# Side-chain swaps in a minibinder against thymidylate kinase

The target is thymidylate kinase, the enzyme that phosphorylates dTMP to dTDP. The site combines one face of a helix with neighbouring loops, and the binder is a helical protein of 63 residues.

Target sequence: MILVVEGISASGKTTWCAKHGGQHVIPENGRFENEPDRIKDPVGAATFWAERNVDRWQAALTMEGISSWALCDSDPLKLHYIWSLWQIGEASEHDWRIELDATRETIAQERIGFADCYIVGRIDPLLARERAKADTTRRRSKFELHVRLQQALLTWYSAMDEVLPGRVRFGFPSEMPTLKSLDGRYAVAAFDRMIASLPQPTHSSQRDGSYITVGSGSM

Starting binder: MLTEEELVEKYRAFAEEFRAKGHPDETIYNAFKGLLPVIANGDFEVKKRYRKILFKQYEKEQQ

Predicted structure:
């Protein structure tokens, strides 16, 4: 059984994972010094990140094998992030299509799959801004970006739950949910239906090939 | 990047917990080896070094 926990950076995702997952936690990717430049080599960057998440998925399968369950702090199918940036005009459709193709290939090859459960944290935007103000780093534009990403994140997992019913739970529960391993871990057809169901962005892309990398991942 | 001592301590903590749950030492070793790509943060040469350190520690513990 593989679980995924997702949420914007102010949601308490990692704290919840540490409290409930213990040694079963597969951590979110840290910084990578060898990450390709997404502007100069967008395909190379997409491949690099896909391989890092293949590593995380394999670690989840290993943990599942010894202990019957694993808890991923962040979805190994990390495609929702680039989709969310595209939705809010912070990435191009071209960048989205590159990441989409790379990710779909990992599912088709059974190298990354769907979890049995998705725990998707949600935070009140006012509380998220209060937590951002208490942060001593002075990176407030990054928190405002992440608040804007929350609605797109929720839309992504709502679309997932429609094609894979019963997998998605919104809110951090007080206890680990009682779960079953489910079929269709590598269901490319379900992935394609999910992608086809997603809304078009309400904003045009702002800059071709641009990502906002301020504090939310590889840096 | 972890030092050899840090990697060994991480392995010992992992092994202590799963040994207490009744898992065989070889099963625990193979499981921790499967985590090395994530522990090495995607660096192939670091992973290779960690695998050698892990095997040396496993052999030492088997006497």
């Amino acid at each position: 059984m593989i679980l995924v926990v997702e949420g914007i950076s102010a949601s308490g995702k990692t704290t919840w994972c540490a409290k409930h997952g213990g040694q079963h936690v597969i951590p979110e990717n840290g910084r990578f010094e060898n990450e390709p430049d997404r502007i100069k080599d967008p395909v190379g960057a997409a491949t690099f990140w896909a391989e890092r998440n293949v590593d995380r998925w394999q670690a989840a399968l290993t943990m599942e094998g010894i202990s019957s369950w694993a808890l991923c702090d962040s979805d190994p199918l990390k495609l929702h992030y680039i989709w969310s940036l595209w939705q809010i005009g912070e990435a191009s459709e071209h960048d989205w299509r590159i990441e989409l193709d790379a990710t779909r290939e990992t599912i088709a090859q059974e190298r990354i799959g769907f979890a049995d459960c998705y725990i998707v944290g949600r935070i009140d935007p006012l509380l998220a801004r209060e937590r951002a103000k208490a942060d001593t780093t002075r990176r407030r534009s990054k928190f405002e970006l992440h608040v804007r990403l929350q609605q797109a994140l929720l839309t992504w997992y709502s679309a997932m739950d429609e094609v894979l019913p019963g997998r998605v739970r919104f809110g951090f529960p007080s206890e680990m949910p009682t779960l079953k391993s489910l079929d269709g871990r590598y269901a490319v057809a379900a992935f394609d239906r999910m992608i086809a169901s997603l809304p078009q962005p309400t904003h045009s892309s702002q800059r071709d090939g641009s990502y906002i990398t301020v504090g939310s991942g590889s840096m | 990047m972890l030092t050899e001592e840090e990697l060994v301590e991480k392995y010992r903590a992992f092994a202590e917990e799963f040994r207490a749950k009744g898992h065989p030492d070889e099963t625990i070793y193979n499981a921790f080896k499967g985590l090395l790509p994530v522990i090495a943060n995607g660096d192939f040469e670091v992973k290779k070094r960690y695998r050698k350190i892990l095997f040396k520690q496993y052999e030492k513990e088997q006497q």

All structures and outcomes here are computed, with predicted interface scores standing in for measured affinities. Each design is built from, and compared with, the best one so far, called the reference.

## Isoleucine 39 to phenylalanine

Ile39, in the binder's second helix, has no consistent target contact. With phenylalanine, the design is predicted to bind better and becomes the reference. The ring reaches target Pro27, probably helping because aromatic faces pack well against proline. Binder Glu17 and Lys21 also gain hydrogen bonds, to the target's Gln23 backbone and His24 respectively.

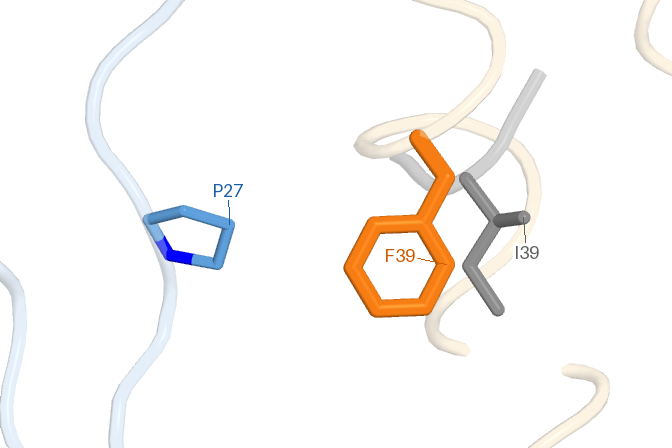
Isoleucine 39 to phenylalanine beside target Pro27, with the old side chain gray, the new one orange and target residues blue. Only one of the repeated predictions is pictured each time, with dashes for its possible hydrogen bonds; a bond that most other predictions lack is treated as absent in the text.

## Phenylalanine 14 to tryptophan

Phe14, in the binder's first helix, rests against target Gln23 and Met63. The swap is far inferior by the score. Tryptophan keeps Met63 but trades Gln23 for Ile66, and both newly gained hydrogen bonds disappear. The larger ring may push this helix away from the target loop.

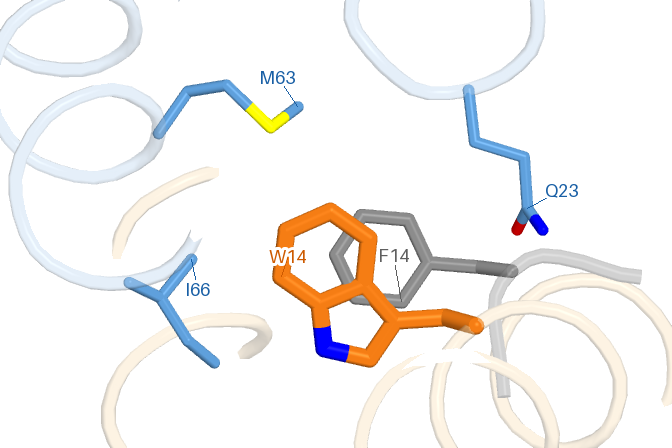
Phenylalanine 14 to tryptophan, with target Gln23, Met63 and Ile66.

## Alanine 31 to leucine

Ala31, in the binder's second helix, touches target Ile66. Predicted binding is worse with leucine. It reaches target Thr62 and Met63 as well, but binder Leu35 loses Met63, suggesting that the extra bulk displaces existing packing.

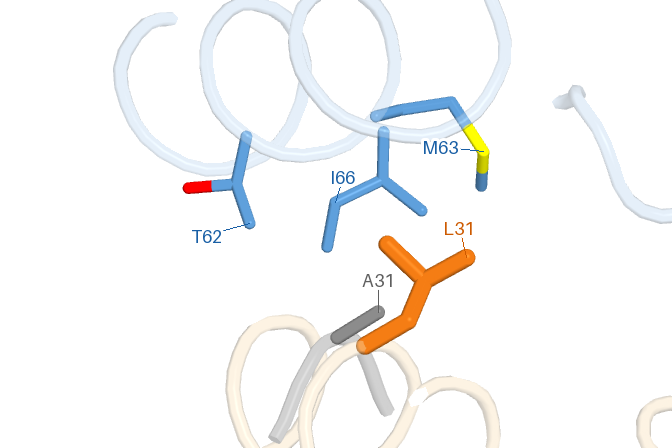
Alanine 31 to leucine, with target Thr62, Met63 and Ile66.

## Phenylalanine 18 to histidine

The binder's first-helix Phe18 spans target Gln23, His24, Met63 and Ser67. This design is inferior by the score. Histidine touches only Ile66 and Ser67, and binder Glu17 loses its hold on Gln23. A smaller, more polar ring probably bridges the target's loop and helix less well.

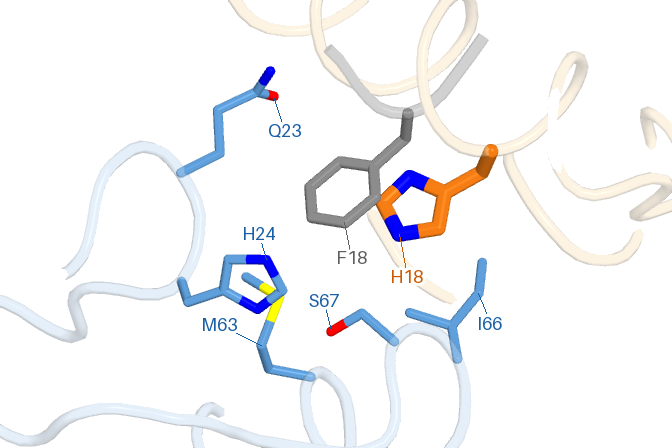
Phenylalanine 18 to histidine, with target Gln23, His24, Met63, Ile66 and Ser67.

## Alanine 13 to valine and glutamate 17 to alanine

In the binder's first helix, Ala13 grazes target Gln23, while Glu17 packs against it and hydrogen-bonds to its backbone. The pair is predicted to bind far worse, with no reliable pose. Alanine's side chain cannot make that bond, a plausible cause, though valine may contribute.

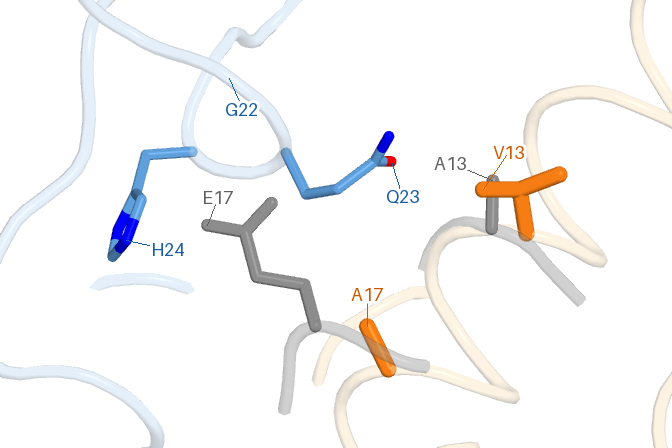
Alanine 13 to valine and glutamate 17 to alanine, overlaid on the earlier pose near target Gly22, Gln23 and His24.

## Alanine 31 to isoleucine

Binder Ala31 sits against target Ile66. Isoleucine here is far inferior by the score, and its placement is uncertain. As with leucine, space seems short, and branching next to the backbone may make the fit harder still.

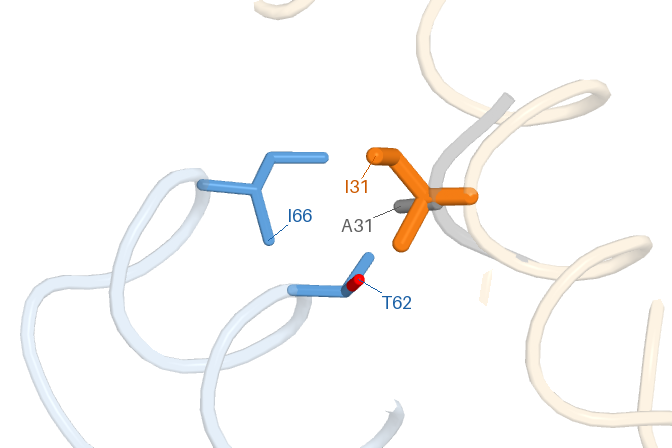
Alanine 31 to isoleucine, with target Thr62 and Ile66.

## Valine 38 to alanine

Val38, in the binder's second helix, packs against target Pro27 and Arg56. Trimming it gives a design predicted to bind far worse. Alanine only brushes Asp55, Arg56 and Ala59, and several first-helix contacts with target Gln23 go too. Valine likely fills a space that helps seat the whole binder.

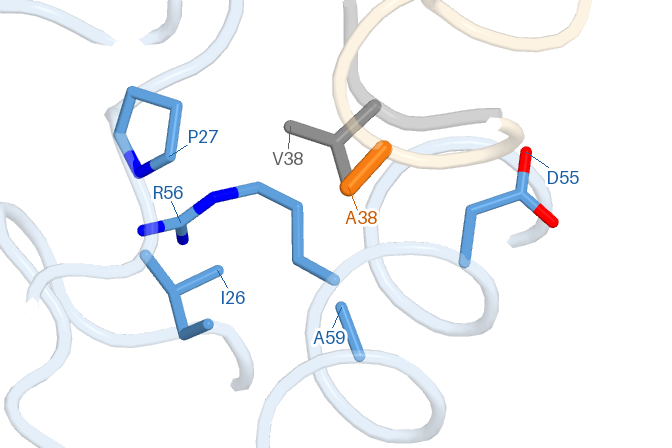
Valine 38 to alanine, with target Ile26, Pro27, Asp55, Arg56 and Ala59.

## Phenylalanine 14 to serine and glutamate 17 to threonine

Both binder residues contact target Gln23, and Phe14 also covers Met63. By the score, the double swap is far inferior, and no dependable pose emerges. Short polar side chains probably replace neither the ring's packing nor glutamate's reach, but their effects cannot be separated.

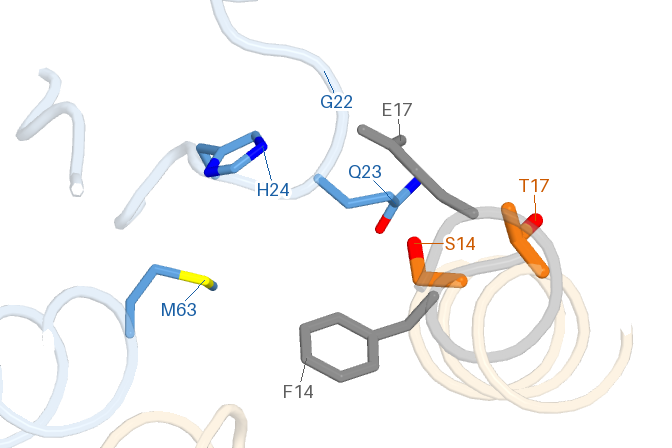
Phenylalanine 14 to serine and glutamate 17 to threonine, overlaid on the earlier pose near target Gly22, Gln23, His24 and Met63.

## Phenylalanine 14 to tyrosine

This swap adds just a hydroxyl to the binder ring lying against target Gln23 and Met63. The design is predicted to bind far worse and cannot be placed with confidence. Together with tryptophan, it suggests little tolerance for a larger or more polar ring.

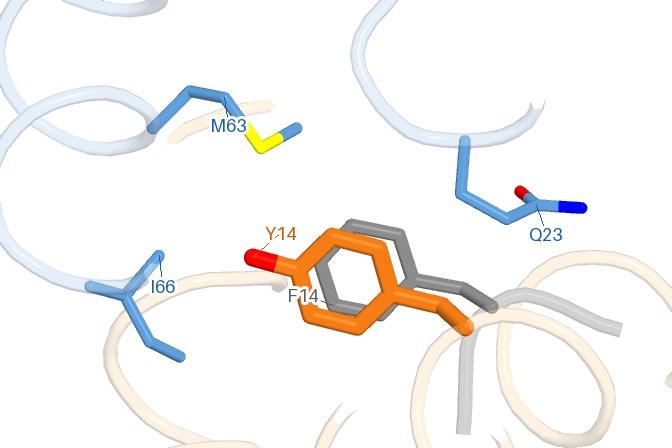
Phenylalanine 14 to tyrosine, with target Gln23, Met63 and Ile66.

## Histidine 23 to phenylalanine and phenylalanine 39 to isoleucine

The binder's loop residue His23 packs against target Ile66 and hydrogen-bonds to its backbone, while Phe39 touches target Pro27. The result is inferior by the score. Binder Phe23 meets Ile66 and Ser67 without the bond, and Ile39 loses Pro27. Undoing the earlier gain at 39 could explain this alone, leaving the effect at 23 unclear.

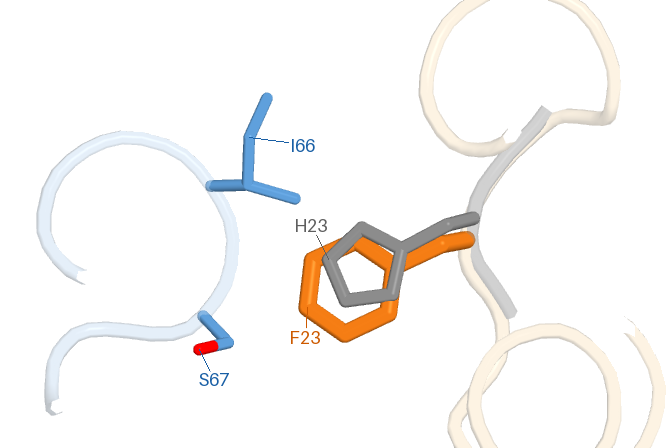
Histidine 23 to phenylalanine, with target Ile66 and Ser67.

## Glycine 34 to leucine

Gly34, in the binder's second helix, makes only glancing contact with target Ala59. With leucine, the design is predicted to bind worse. It gains target Thr62, but binder Phe14, Glu17 and Phe18 lose contacts with Gln23. The branched side chain may tilt the binder.

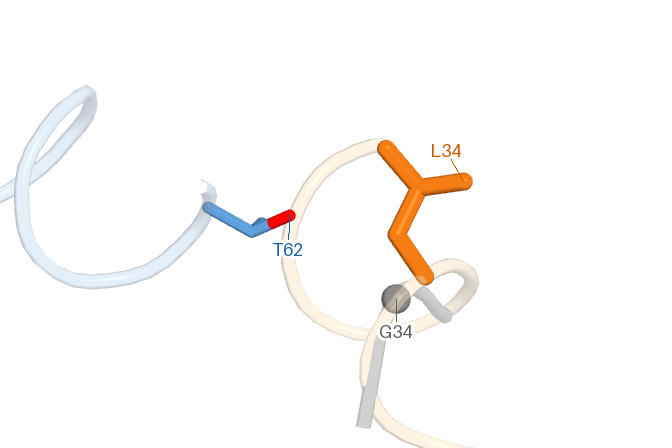
Glycine 34 to leucine, with target Thr62.

## Asparagine 41 to leucine

Asn41, in a binder loop, hydrogen-bonds to the backbone of target Gly30 and Arg31 and packs against Gly30 and Phe32. The swap is superior by the score, so it joins Phe39 in the reference. Leucine contacts target Asn29, Gly30 and Phe32, and its backbone hydrogen-bonds to Arg52. Nonpolar packing beside Phe32, perhaps aided by that bond, appears to outweigh the bonds lost.

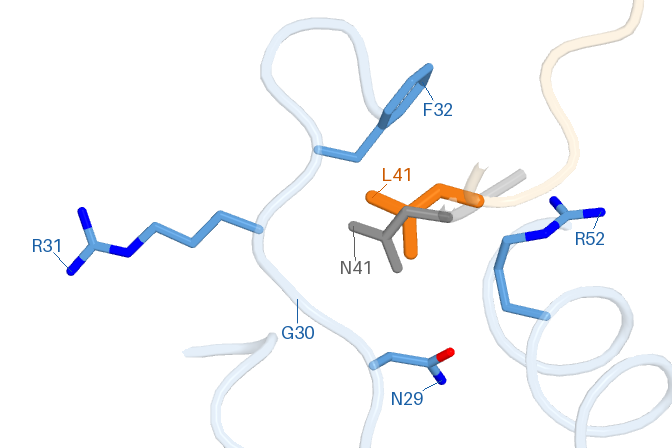
Asparagine 41 to leucine, with target Asn29, Gly30, Arg31, Phe32 and Arg52.

## Glycine 34 to glutamine

Binder Gly34 still only skims target Ala59. Glutamine in its place is predicted to bind worse. It reaches target Thr62, while binder Thr27 loses Ile66 and Leu41 loses Asn29. Placing an amide here without a new hydrogen bond may be costly.

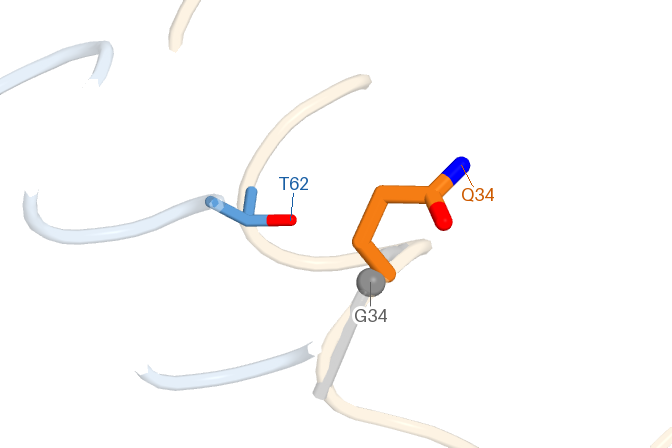
Glycine 34 to glutamine, with target Thr62.

## Lysine 21 to glutamate

Lys21, in the binder's first helix, hydrogen-bonds to target His24. Reversing its charge is far inferior by the score and leaves the pose unresolved. Glutamate is shorter and cannot donate a hydrogen bond, so losing this link is a likely cause.

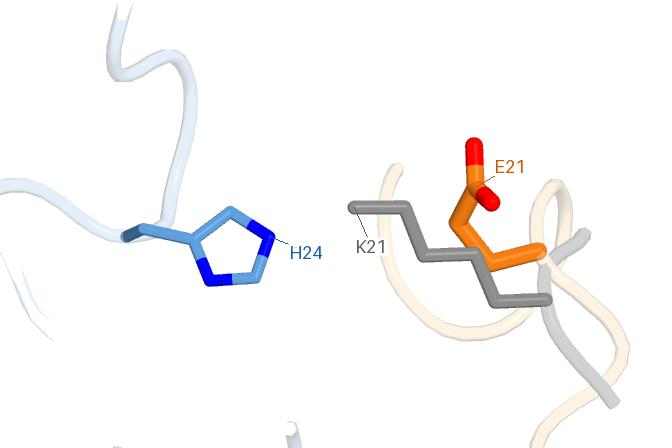
Lysine 21 to glutamate, overlaid on the earlier pose near target His24.

## Glycine 34 to methionine

Methionine replaces the binder glycine that lies just at the edge of target Ala59. Predicted binding is about the same, and the reference stays. It touches target Thr62 with no other contacts changing. Being flexible and nonpolar, it may fit where branched leucine and polar glutamine struggle.

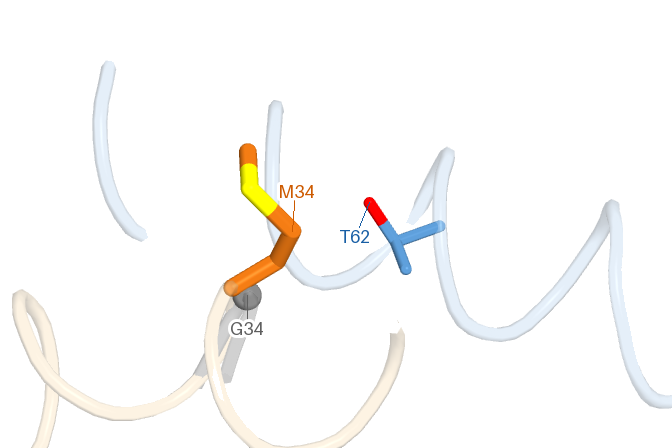
Glycine 34 to methionine, with target Thr62.

## Alanine 13 to serine and valine 38 to glutamate

Binder Ala13 lightly touches target Gln23, and Val38 now packs against Pro27, Asp55 and Arg56. This design is predicted to bind far worse, without a trustworthy pose. Burying a negative charge near Asp55 is the likelier problem, although neither swap is tested alone.

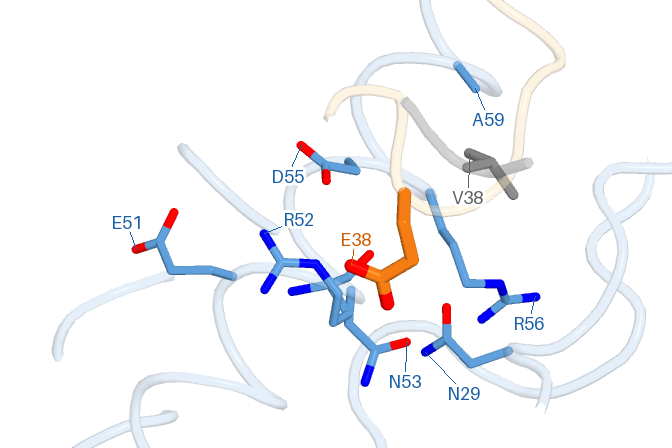
Valine 38 to glutamate, overlaid on the earlier pose near target residues including Arg52, Asp55, Arg56 and Ala59.

## Phenylalanine 14 to tryptophan and leucine 41 to alanine

Binder Phe14 contacts target Gln23 and Met63, while Leu41 lies against Asn29, Gly30 and Phe32 and bonds through its backbone to Arg52. The combination is far inferior by the score, with no settled pose. Tryptophan already fares badly alone, so this says little about alanine at 41.

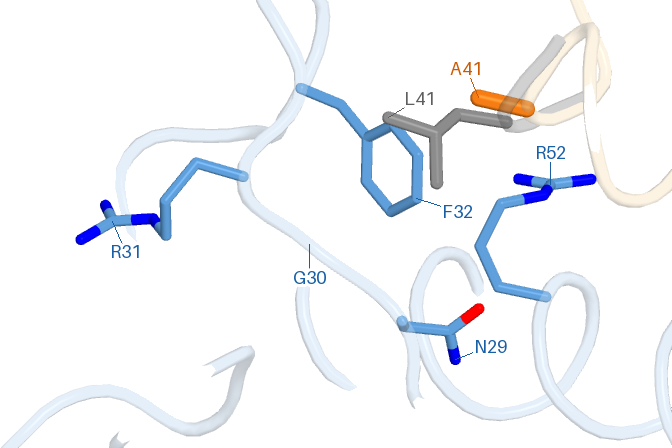
Leucine 41 to alanine, with target Asn29, Gly30, Arg31, Phe32 and Arg52.

## Alanine 13 to glutamate and leucine 54 to alanine

Binder Ala13 grazes target Gln23, and Leu54, in the third helix, has no lasting target contact. The design is predicted to bind better and becomes the reference. Glu13 still only grazes Gln23, and Ala54 stays out of the interface. Binder Glu17 gains target Gly22, while binder His23 loses its packing against Ile66. These contacts do not explain the gain, and neither swap can take sole credit.

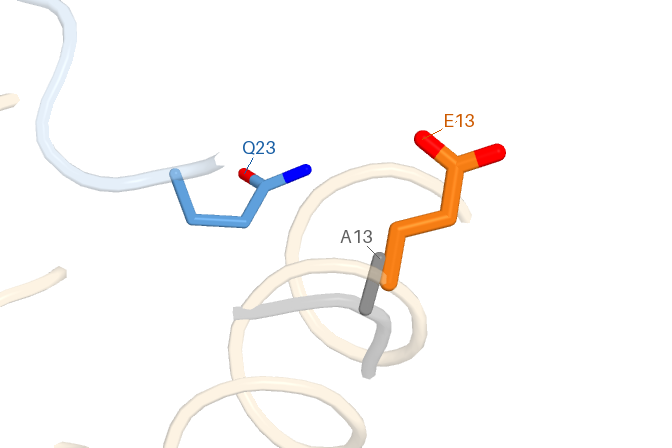
Alanine 13 to glutamate, with target Gln23.

## The resulting design

The best design carries Glu13, Phe39, Leu41 and Ala54. It is far superior to the start by the score, and its modelled interface is confident.

Final binder: MLTEEELVEKYREFAEEFRAKGHPDETIYNAFKGLLPVFALGDFEVKKRYRKIAFKQYEKEQQ

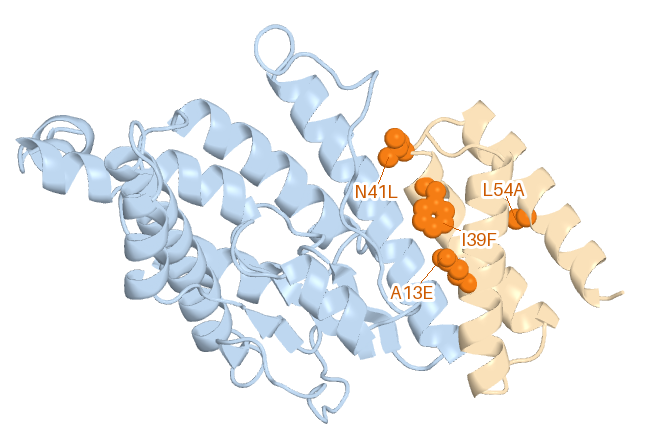
The final complex, with the target pale blue, the binder pale orange and side chains that differ from the start as orange spheres.

## What this target wants

On the binder's first helix, the predictions favor phenylalanine at 14 and 18, bridging target Gln23 and Met63. Beside them, they favor long hydrogen-bonding side chains: Glu17 for the target's Gln23 backbone and Lys21 for His24, though Glu17 is only ever changed in pairs.

On the second helix, they favor small Ala31 against target Ile66 and nonpolar Val38 against Pro27, Asp55 and Arg56. Binder position 34 accepts glycine or methionine. Phe39 and the loop's Leu41 each improve predicted binding, although the final model retains only Leu41's contact with target Phe32 and shows no steady contact for Phe39.

The predictions argue against larger or more polar rings at binder position 14, histidine at 18, an acid at 21, bulk at 31, leucine or glutamine at 34, and shrinking or probably charging 38. Here, an added contact often fails to help when it disturbs the existing ones.